# Side-chain substitutions in a minibinder against a NadR/Ttd14 AAA domain protein

The target is a NadR/Ttd14 AAA domain-containing protein from Flavobacteriaceae.

Target sequence: MNSKRIVITGGPGTGKTVLISSLEENGYHCFHEVIRTMTLDALNGKAVEKQLVNPIDFVDDAKSFNDELMNARLKHFFDGDKIDKDQLFYDRGLPDVIAYMNYFGQSVEKRYTNLCLENRYDDVLILPPWKEIYVQDNERMENFDQACGIHKHLENTYIELGYTPVEVPLGTKENRLQFVIDFINNKGE

Starting minibinder: MSPAERENAEPFRKLTAAFGQWRREFLAARRAYRKAKTPETRRAYLQTRHLFNYFGFFHVHFRYQVL

In silico complex, binder last:
């Protein structure tokens, strides 16, 4: 019986990091988001001279970043084959790369779509933005509108790739953790 | 504020500083290249532009995917 790969996704201001931490504290295996680690590596060991892979001709810097991000998430996907657990939680998935590319208006090469189709997660849980976090002033309302836009791109991207994202209801961290536990227990084979 | 959220503050502060540094380096190199188009100024312009854009992508995606 193979492990179930479960993506936890969501835009900014959704409490995703707290939910992942709660799952890990309760003994579930979690693959964490990769951008913090990529950032630390870039700041710590990626000097100007090591970035001299750019030719004199123009290089697409958005493509370079998205390739690095896709490769890091793909490594976590394959590392899941080495873990003997019933469930594996992933803090974002490969489709998140495409969703953010779409949100920022970047063209999506077929190879990104092919990687997502070839490497499948079993379930997708999506956290919606919290309006109450954003309603204190006009700048915070604009940030909420951005969070809603990102949420729609995440949802649509996963749907277009053949998933049925399940929304994690708004609630306390304890209620949200219990929702995920109930989800995996009720999701028989 | 969770422990994981506190863990993001220092990396993001360092990233913001690096992004600002490379923005300044890029603008200076662009000015030098516009003033005198030599192989050396062209190379510096292209290298600093790359690093500025590279850390810029980290900065925006840290905000939208990590924070």
């Amino acid at each position: 019986m193979n492990s179930k790969r479960i993506v936890i996704t969501g835009g900014p201001g959704t409490g995703k990091t707290v939910l992942i931490s709660s799952l890990e504290e309760n003994g579930y295996h979690c693959f964490h988001e990769v951008i913090r680690t990529m950032t630390l590596d870039a700041l710590n060991g990626k000097a100007v001279e090591k970035q001299l892979v750019n030719p004199i001709d123009f290089v697409d810097d958005a493509k370079s970043f998205n390739d690095e991000l896709m490769n890091a998430r793909l490594k976590h996907f394959f590392d899941g084959d080495k873990i003997d657990k019933d469930q594996l939680f992933y803090d974002r998935g490969l489709p998140d790369v495409i969703a953010y590319m779409n949100y920022f208006g970047q063209s999506v090469e077929k190879r990104y779509t092919n990687l997502c189709l070839e490497n499948r997660y079993d379930d997708v849980l999506i956290l919606p933005p919290w309006k109450e976090i954003y309603v204190q002033d006009n700048e915070r309302m604009e940030n909420f509108d951005q969070a809603c836009g990102i949420h729609k791109h995440l949802e649509n991207t996963y749907i277009e790739l053949g998933y049925t994202p399940v929304e994690v209801p708004l609630g306390t961290k304890e209620n949200r953790l219990q929702f995920v536990i109930d989800f995996i227990n009720n999701k028989g084979e | 504020m969770s422990p994981a959220e506190r863990e993001n503050a220092e990396p993001f502060r360092k990233l913001t500083a690096a992004f600002g540094q490379w923005r300044r380096e890029f603008l200076a190199a662009r000015r030098a290249y516009r003033k005198a188009k030599t192989p050396e100024t062209r190379r510096a312009y292209l290298q600093t532009r790359h690093l500025f854009n590279y850390f810029g992508f980290f900065h925006v995606h840290f905000r939208y995917q990590v924070l």

Every structure and outcome described here is a computed prediction, and none rests on a binding measurement.

## Round 1: H50S

The substitution H50S, in helix 2 of the binder, is predicted to be neutral. Histidine hydrogen-bonds to target Q51 and D61. Serine keeps the bond to Q51, trades the other for one to the backbone of target I56, and touches nearby P55. The two polar arrangements appear about equivalent. The starting design remains the template, the best design so far, on which each new variant is built.

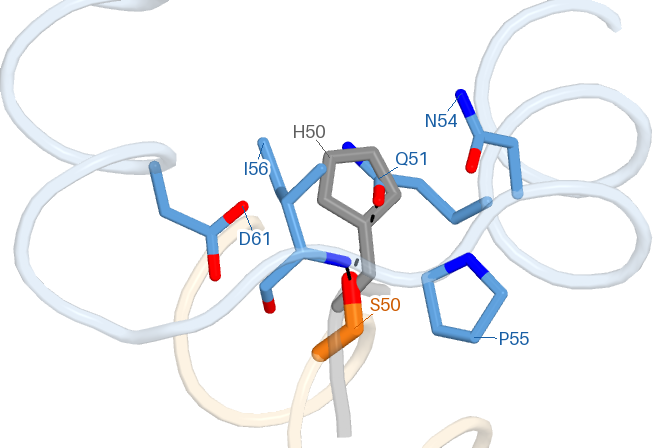
H50S near target Q51, P55, I56 and D61, with the old side chain gray, the new one orange and target residues blue. Throughout, dashed lines are the polar contacts of just the one model drawn; the text follows the consensus of the predictions, so the two can differ.

## Round 2: Y64F and Q65V

Together, Y64F and Q65V, near the end of helix 2, score below the template. Phenylalanine retains the backbone hydrogen bond to target Y100 but loses tyrosine's bond to Q146. Valine still meets target I35, R92 and Y100, without glutamine's hydrogen bonds to R73 and R92. Lost polar contacts are a plausible cause, though the cost cannot be assigned to either substitution.

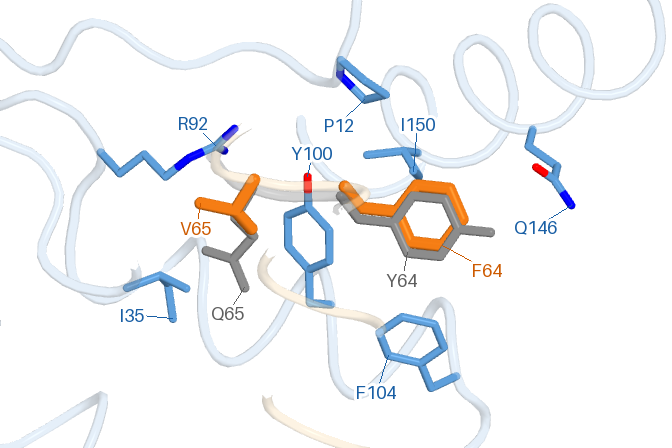
Y64F and Q65V among target I35, R92, Y100, F104 and Q146.

## Round 3: R43A and H50S

Combining R43A with H50S in helix 2 leaves predicted binding about level. The arginine only grazes target L52, and alanine makes no lasting contact, while serine repeats its interactions from round 1. The long, charged side chain at binder position 43 thus seems dispensable. The template is unchanged.

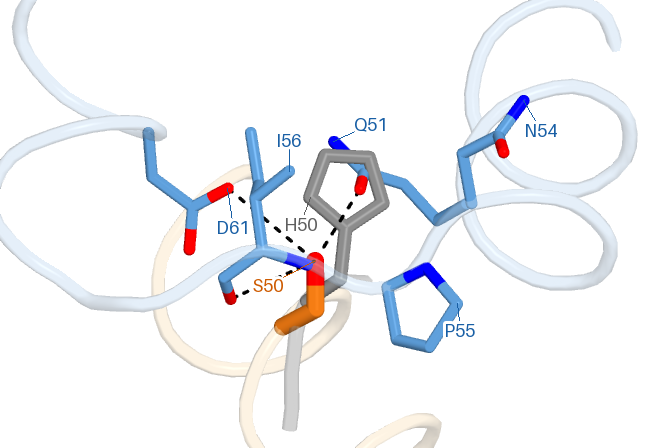
H50S beside target Q51, N54, P55, I56 and D61.

## Round 4: A18W and R42F

A18W in helix 1 and R42F in helix 2 make a poorer predicted binder. Tryptophan rests against target L43, which alanine hardly reaches, and binder position 42 has no stable target partner in either form. Added hydrophobic contact is no guarantee of improvement, and the contacts leave this decline unexplained.

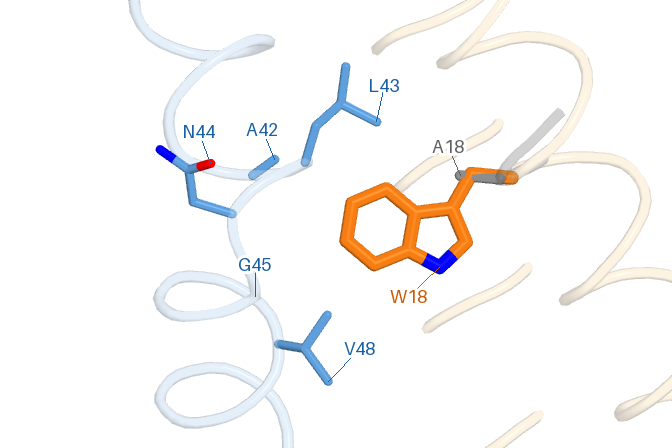
A18W near target A42, L43 and V48.

## Round 5: Q65R

Q65R is predicted to be strongly deleterious. The binder's glutamine fits against target I35, R92 and Y100, hydrogen-bonds to R73 and makes a backbone hydrogen bond with R92. The arginine variant cannot be placed reliably on the target. A longer, positively charged side chain probably fits badly beside those target arginines.

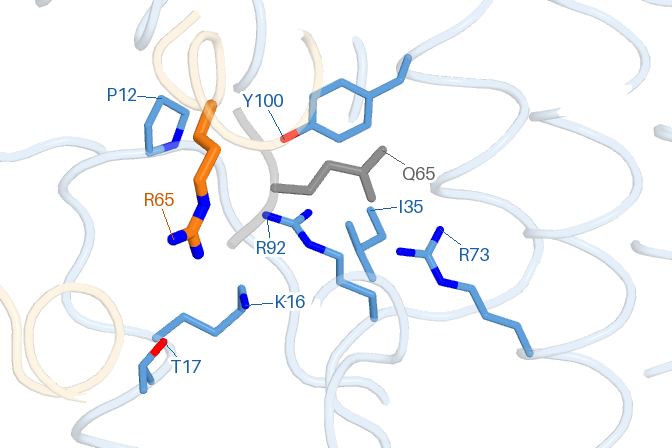
Q65R laid onto the template's pose, among target K16, I35, R73, R92 and Y100.

## Round 6: F62T

With F62T in helix 2, the design scores far below the template. Phenylalanine lies across target I35, R36 and T39, whereas threonine only brushes I35 and T39. The short, branched side chain apparently cannot cover the surface that a flat ring spans.

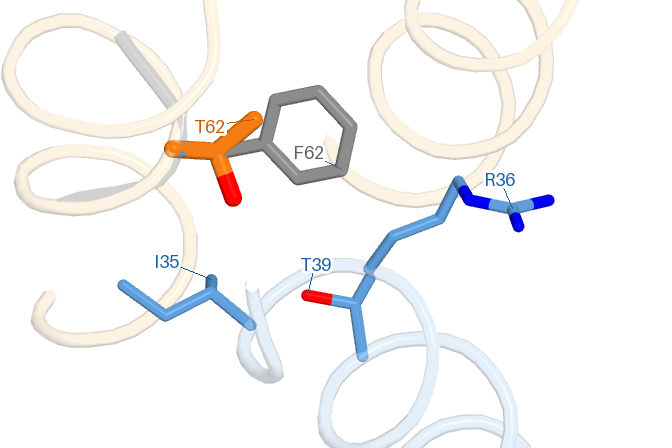
F62T facing target I35, R36 and T39.

## Round 7: Y64L

Y64L is predicted to be beneficial. Leucine preserves the backbone hydrogen bond to target Y100 and the contacts with F104 and I150. It gives up side-chain packing with target Y100 and touches Q146 without bonding to it. Tyrosine's hydroxyl is therefore unnecessary in the model, and a compact aliphatic group may suit this largely nonpolar patch better. The variant becomes the template.

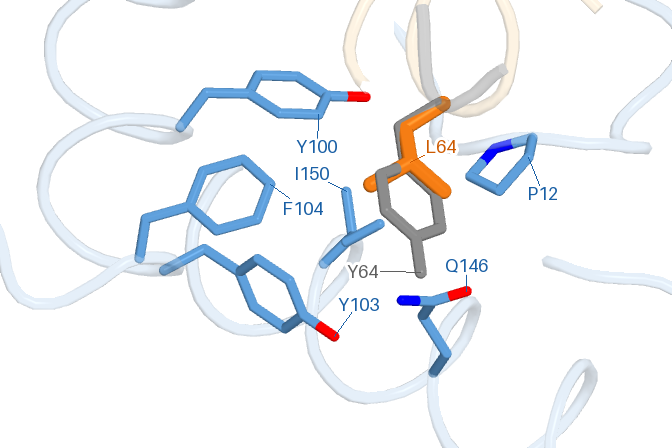
Y64L beside target Y100, F104, Q146 and I150.

## Round 8: R49A and F58H

The helix 2 pair R49A and F58H scores below the new template. Neither residue at binder position 49 engages the target steadily. Histidine at 58 keeps the contacts with target M38, A42 and F65 and hydrogen-bonds to T39, while binder Q47 and L51 lose their hold on target L52. Burying a polar ring among nonpolar groups may cost more than the new bond repays, although an effect of R49A cannot be excluded.

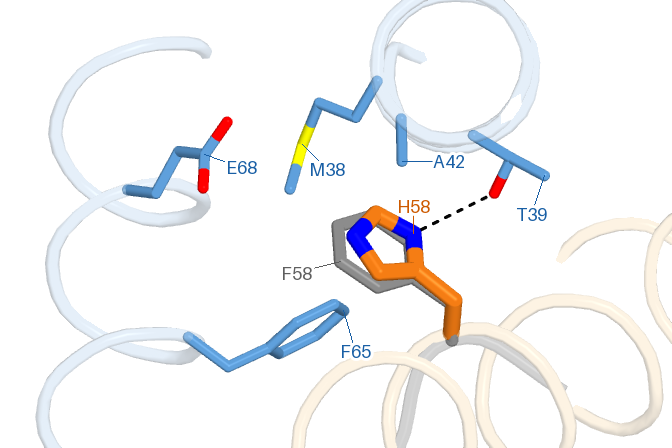
F58H among target M38, T39, A42 and F65.

## Round 9: F57V

F57V, in helix 2, gives a better predicted binder. Valine meets target D61, A62 and F65 just as phenylalanine does, and binder H61 loses a contact with target Y100. These changes do not explain the gain, though the smaller side chain may sit more easily in the available space. F57V joins Y64L in the template.

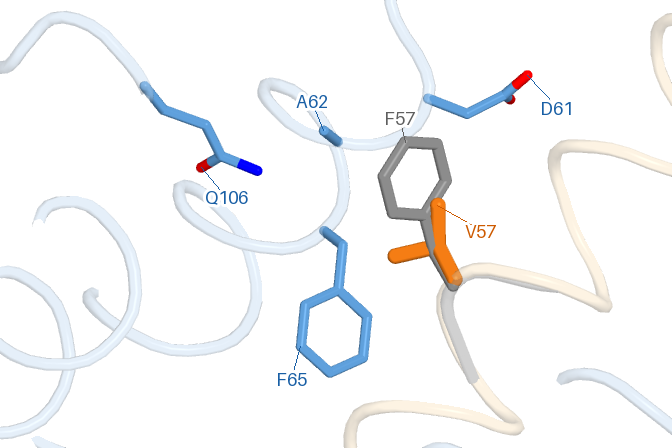
F57V next to target D61, A62 and F65.

## Round 10: A4H

Near the start of helix 1, A4H is predicted to be neutral. Alanine scarcely reaches target T17 and S21, while histidine contacts both and hydrogen-bonds to S21. Binder E7 gains a salt bridge to target R36, but binder E5 loses contact with target T17. Gains and losses may cancel, and the substitution is not carried forward.

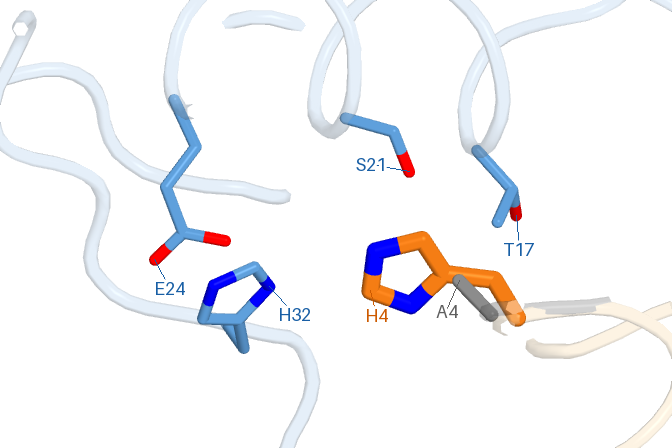
A4H near target T17, S21, E24 and H32.

## Round 11: H61L

H61L, in helix 2, yields a much poorer predicted binder. Leucine touches target F65 and F104 as histidine does, but the binder shifts as a whole. Its E5, H50 and N53 lose contacts with target T17, V59 and D61, respectively. Histidine's flat shape or polarity may help set the binder's orientation, a role that hydrophobicity alone does not seem to fill.

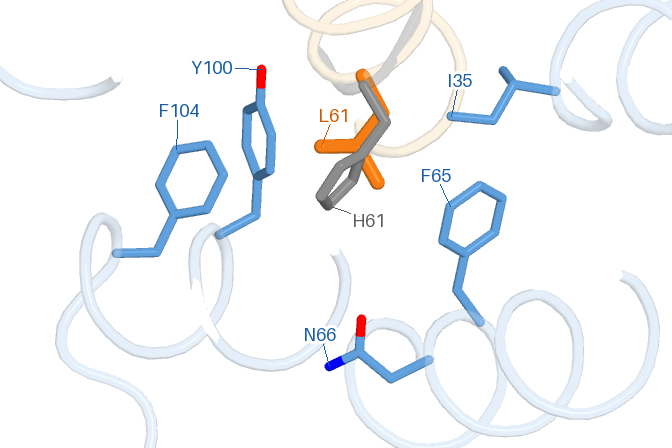
H61L among target F65, N66, Y100 and F104.

## Round 12: E5Y and V66K

E5Y in helix 1 and V66K in helix 2 are jointly predicted to be deleterious. Tyrosine loses glutamate's contact with target T17. Valine sits against target E33 and I35, whereas lysine only skims these and their neighbors, forming no salt bridge with E33 despite its opposite charge. Both positions lose packing, so either could be responsible.

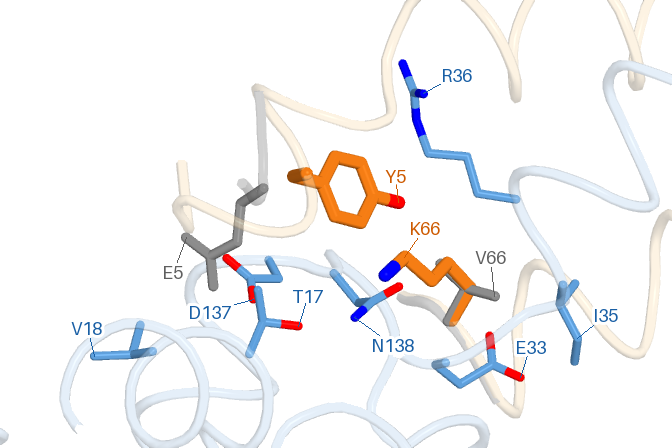
V66K and E5Y near target T17, V18, E33, I35 and R36.

## Round 13: L64W and V66N

The variant carrying L64W and V66N scores far below the template. Its placement is too uncertain for new contacts to be read. Tryptophan may overfill leucine's site beside target F104, Q146 and I150, and polar asparagine may be a poor replacement for valine against target I35. This round cannot separate the two possibilities.

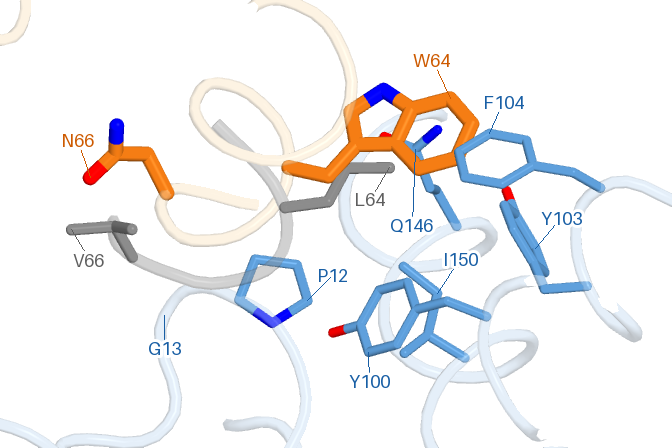
L64W and V66N laid onto the template's pose, near target P12, Y100, F104, Q146 and I150.

## Round 14: L15M and A18L

Introducing L15M and A18L into helix 1 produces a poorer predicted binder. Methionine keeps leucine's contact with target T39, and both new side chains reach target L43, as does binder K14. Meanwhile, binder F55 parts from target L43 and binder F62 from target I35. Extra bulk on helix 1 may compete with the packing of helix 2. Round 4 also enlarges position 18, but neither round isolates it.

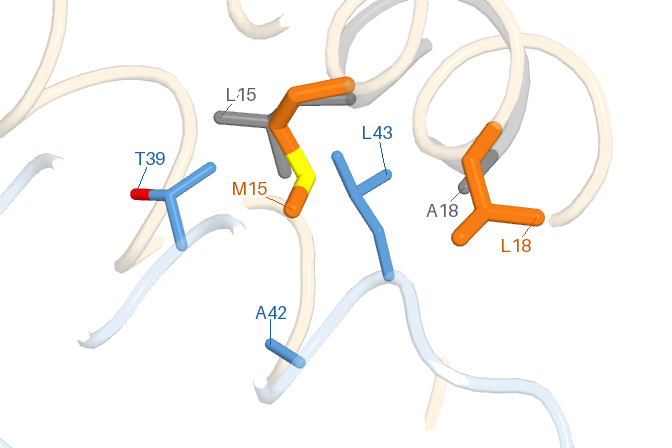
L15M and A18L facing target T39, A42 and L43.

## Round 15: F58L and F62H

F58L with F62H is predicted to be neutral. Leucine retains target M38, T39 and F65 but lets go of A42. Histidine gives up target I35 and R36, staying against T39 and hydrogen-bonding to it. New contacts from binder N8, K14 and W22 may offset losses along helix 2. The contrast with F62T hints that a ring matters at 62, though the backgrounds differ. The template stays as it is.

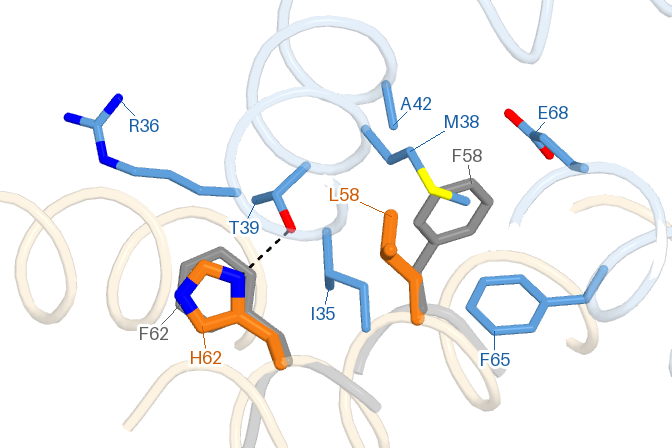
F58L and F62H beside target I35, R36, M38, T39 and F65.

## Round 16: Y54W and F62I

Y54W and F62I, both in helix 2, are predicted to be severely deleterious as a pair. In the template, tyrosine lies against target A42 and Q51, and phenylalanine covers I35, R36 and T39. No dependable bound arrangement emerges for the variant. Replacing the ring at 62 with a branched side chain echoes F62T, but tryptophan's bulk at 54 may also contribute.

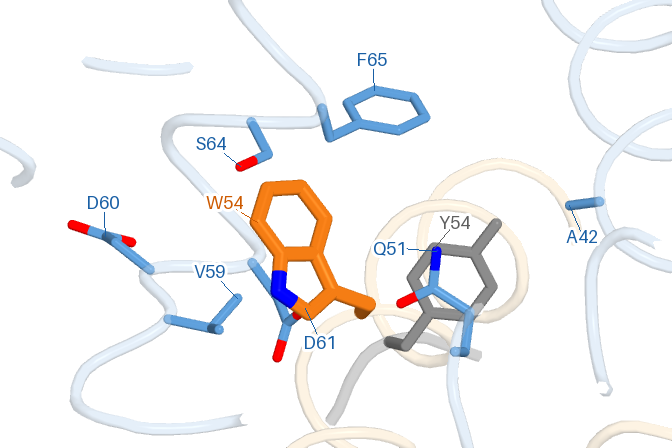
Y54W laid onto the template's pose, near target A42, Q51, D61 and F65.

## Round 17: P11I and F58L

P11I in helix 1, combined with F58L, scores above the template. Isoleucine keeps proline's contacts with target R36 and L40 and adds T39. Leucine holds target T39 and F65 while releasing M38 and A42. Elsewhere, binder E7 gains a salt bridge to target R36, and binder Q47 loses its bond to the backbone of target L52. Replacing proline also restores a backbone NH, which may steady the helix. Neither substitution is tested alone, so the gain belongs to the pair, and both are kept.

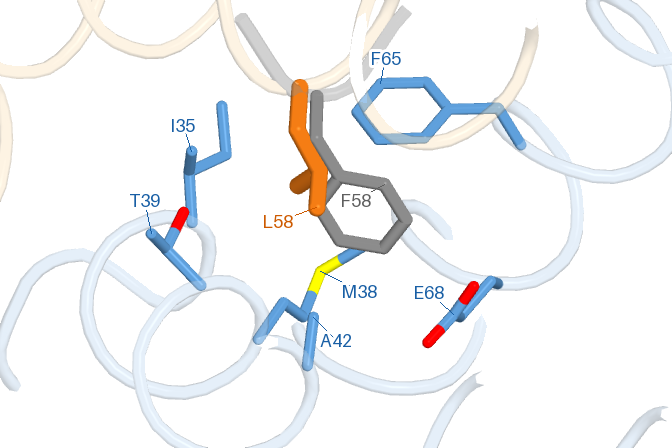
F58L among target M38, T39, A42 and F65.

## The final design

The best design carries P11I, F57V, F58L and Y64L. It is a far better predicted binder than the starting design, and its interface is modelled with confidence.

Final sequence: MSPAERENAEIFRKLTAAFGQWRREFLAARRAYRKAKTPETRRAYLQTRHLFNYFGVLHVHFRLQVL

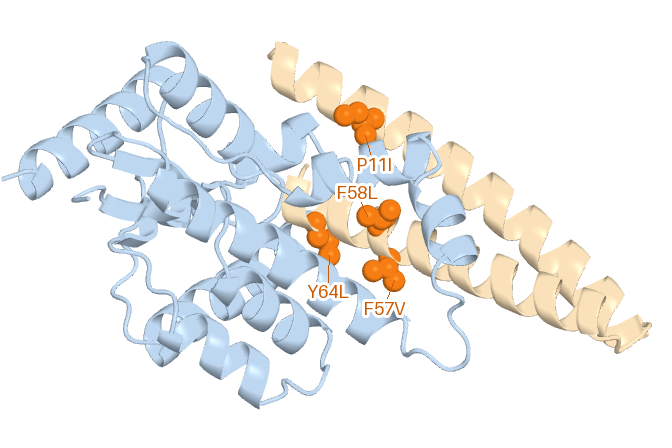
The whole final complex, with the target pale blue, the binder pale orange and the side chains that differ from the start as orange spheres.

## What this target wants from a binder

The predictions favor an interface carried mainly by the latter part of helix 2, with modestly sized aliphatic side chains at several positions. Binder V57 meets target F65, and binder L64 meets target F104 and I150, each outscoring an aromatic residue. Binder L58 and, on helix 1, I11 are favored as a pair around target T39.

Three binder positions appear especially sensitive. The predictions favor histidine over leucine at 61, against target F65 and F104. At 62 they favor a ring over target T39, either phenylalanine or, alongside L58, histidine. At 65 they favor an uncharged glutamine that can hydrogen-bond near target R73 and R92. Binder positions 4, 43 and 50 tolerate the alternatives tried.

The clearest things to avoid are leucine at 61, a short branched residue at 62 and arginine at 65. Paired substitutions add less certain warnings against extra bulk at 18, tryptophan at 54 or 64, histidine at 58, and polar or charged replacements for valine at 66. Overall, the predictions favor matching the size and polarity of each site over simply adding contacts.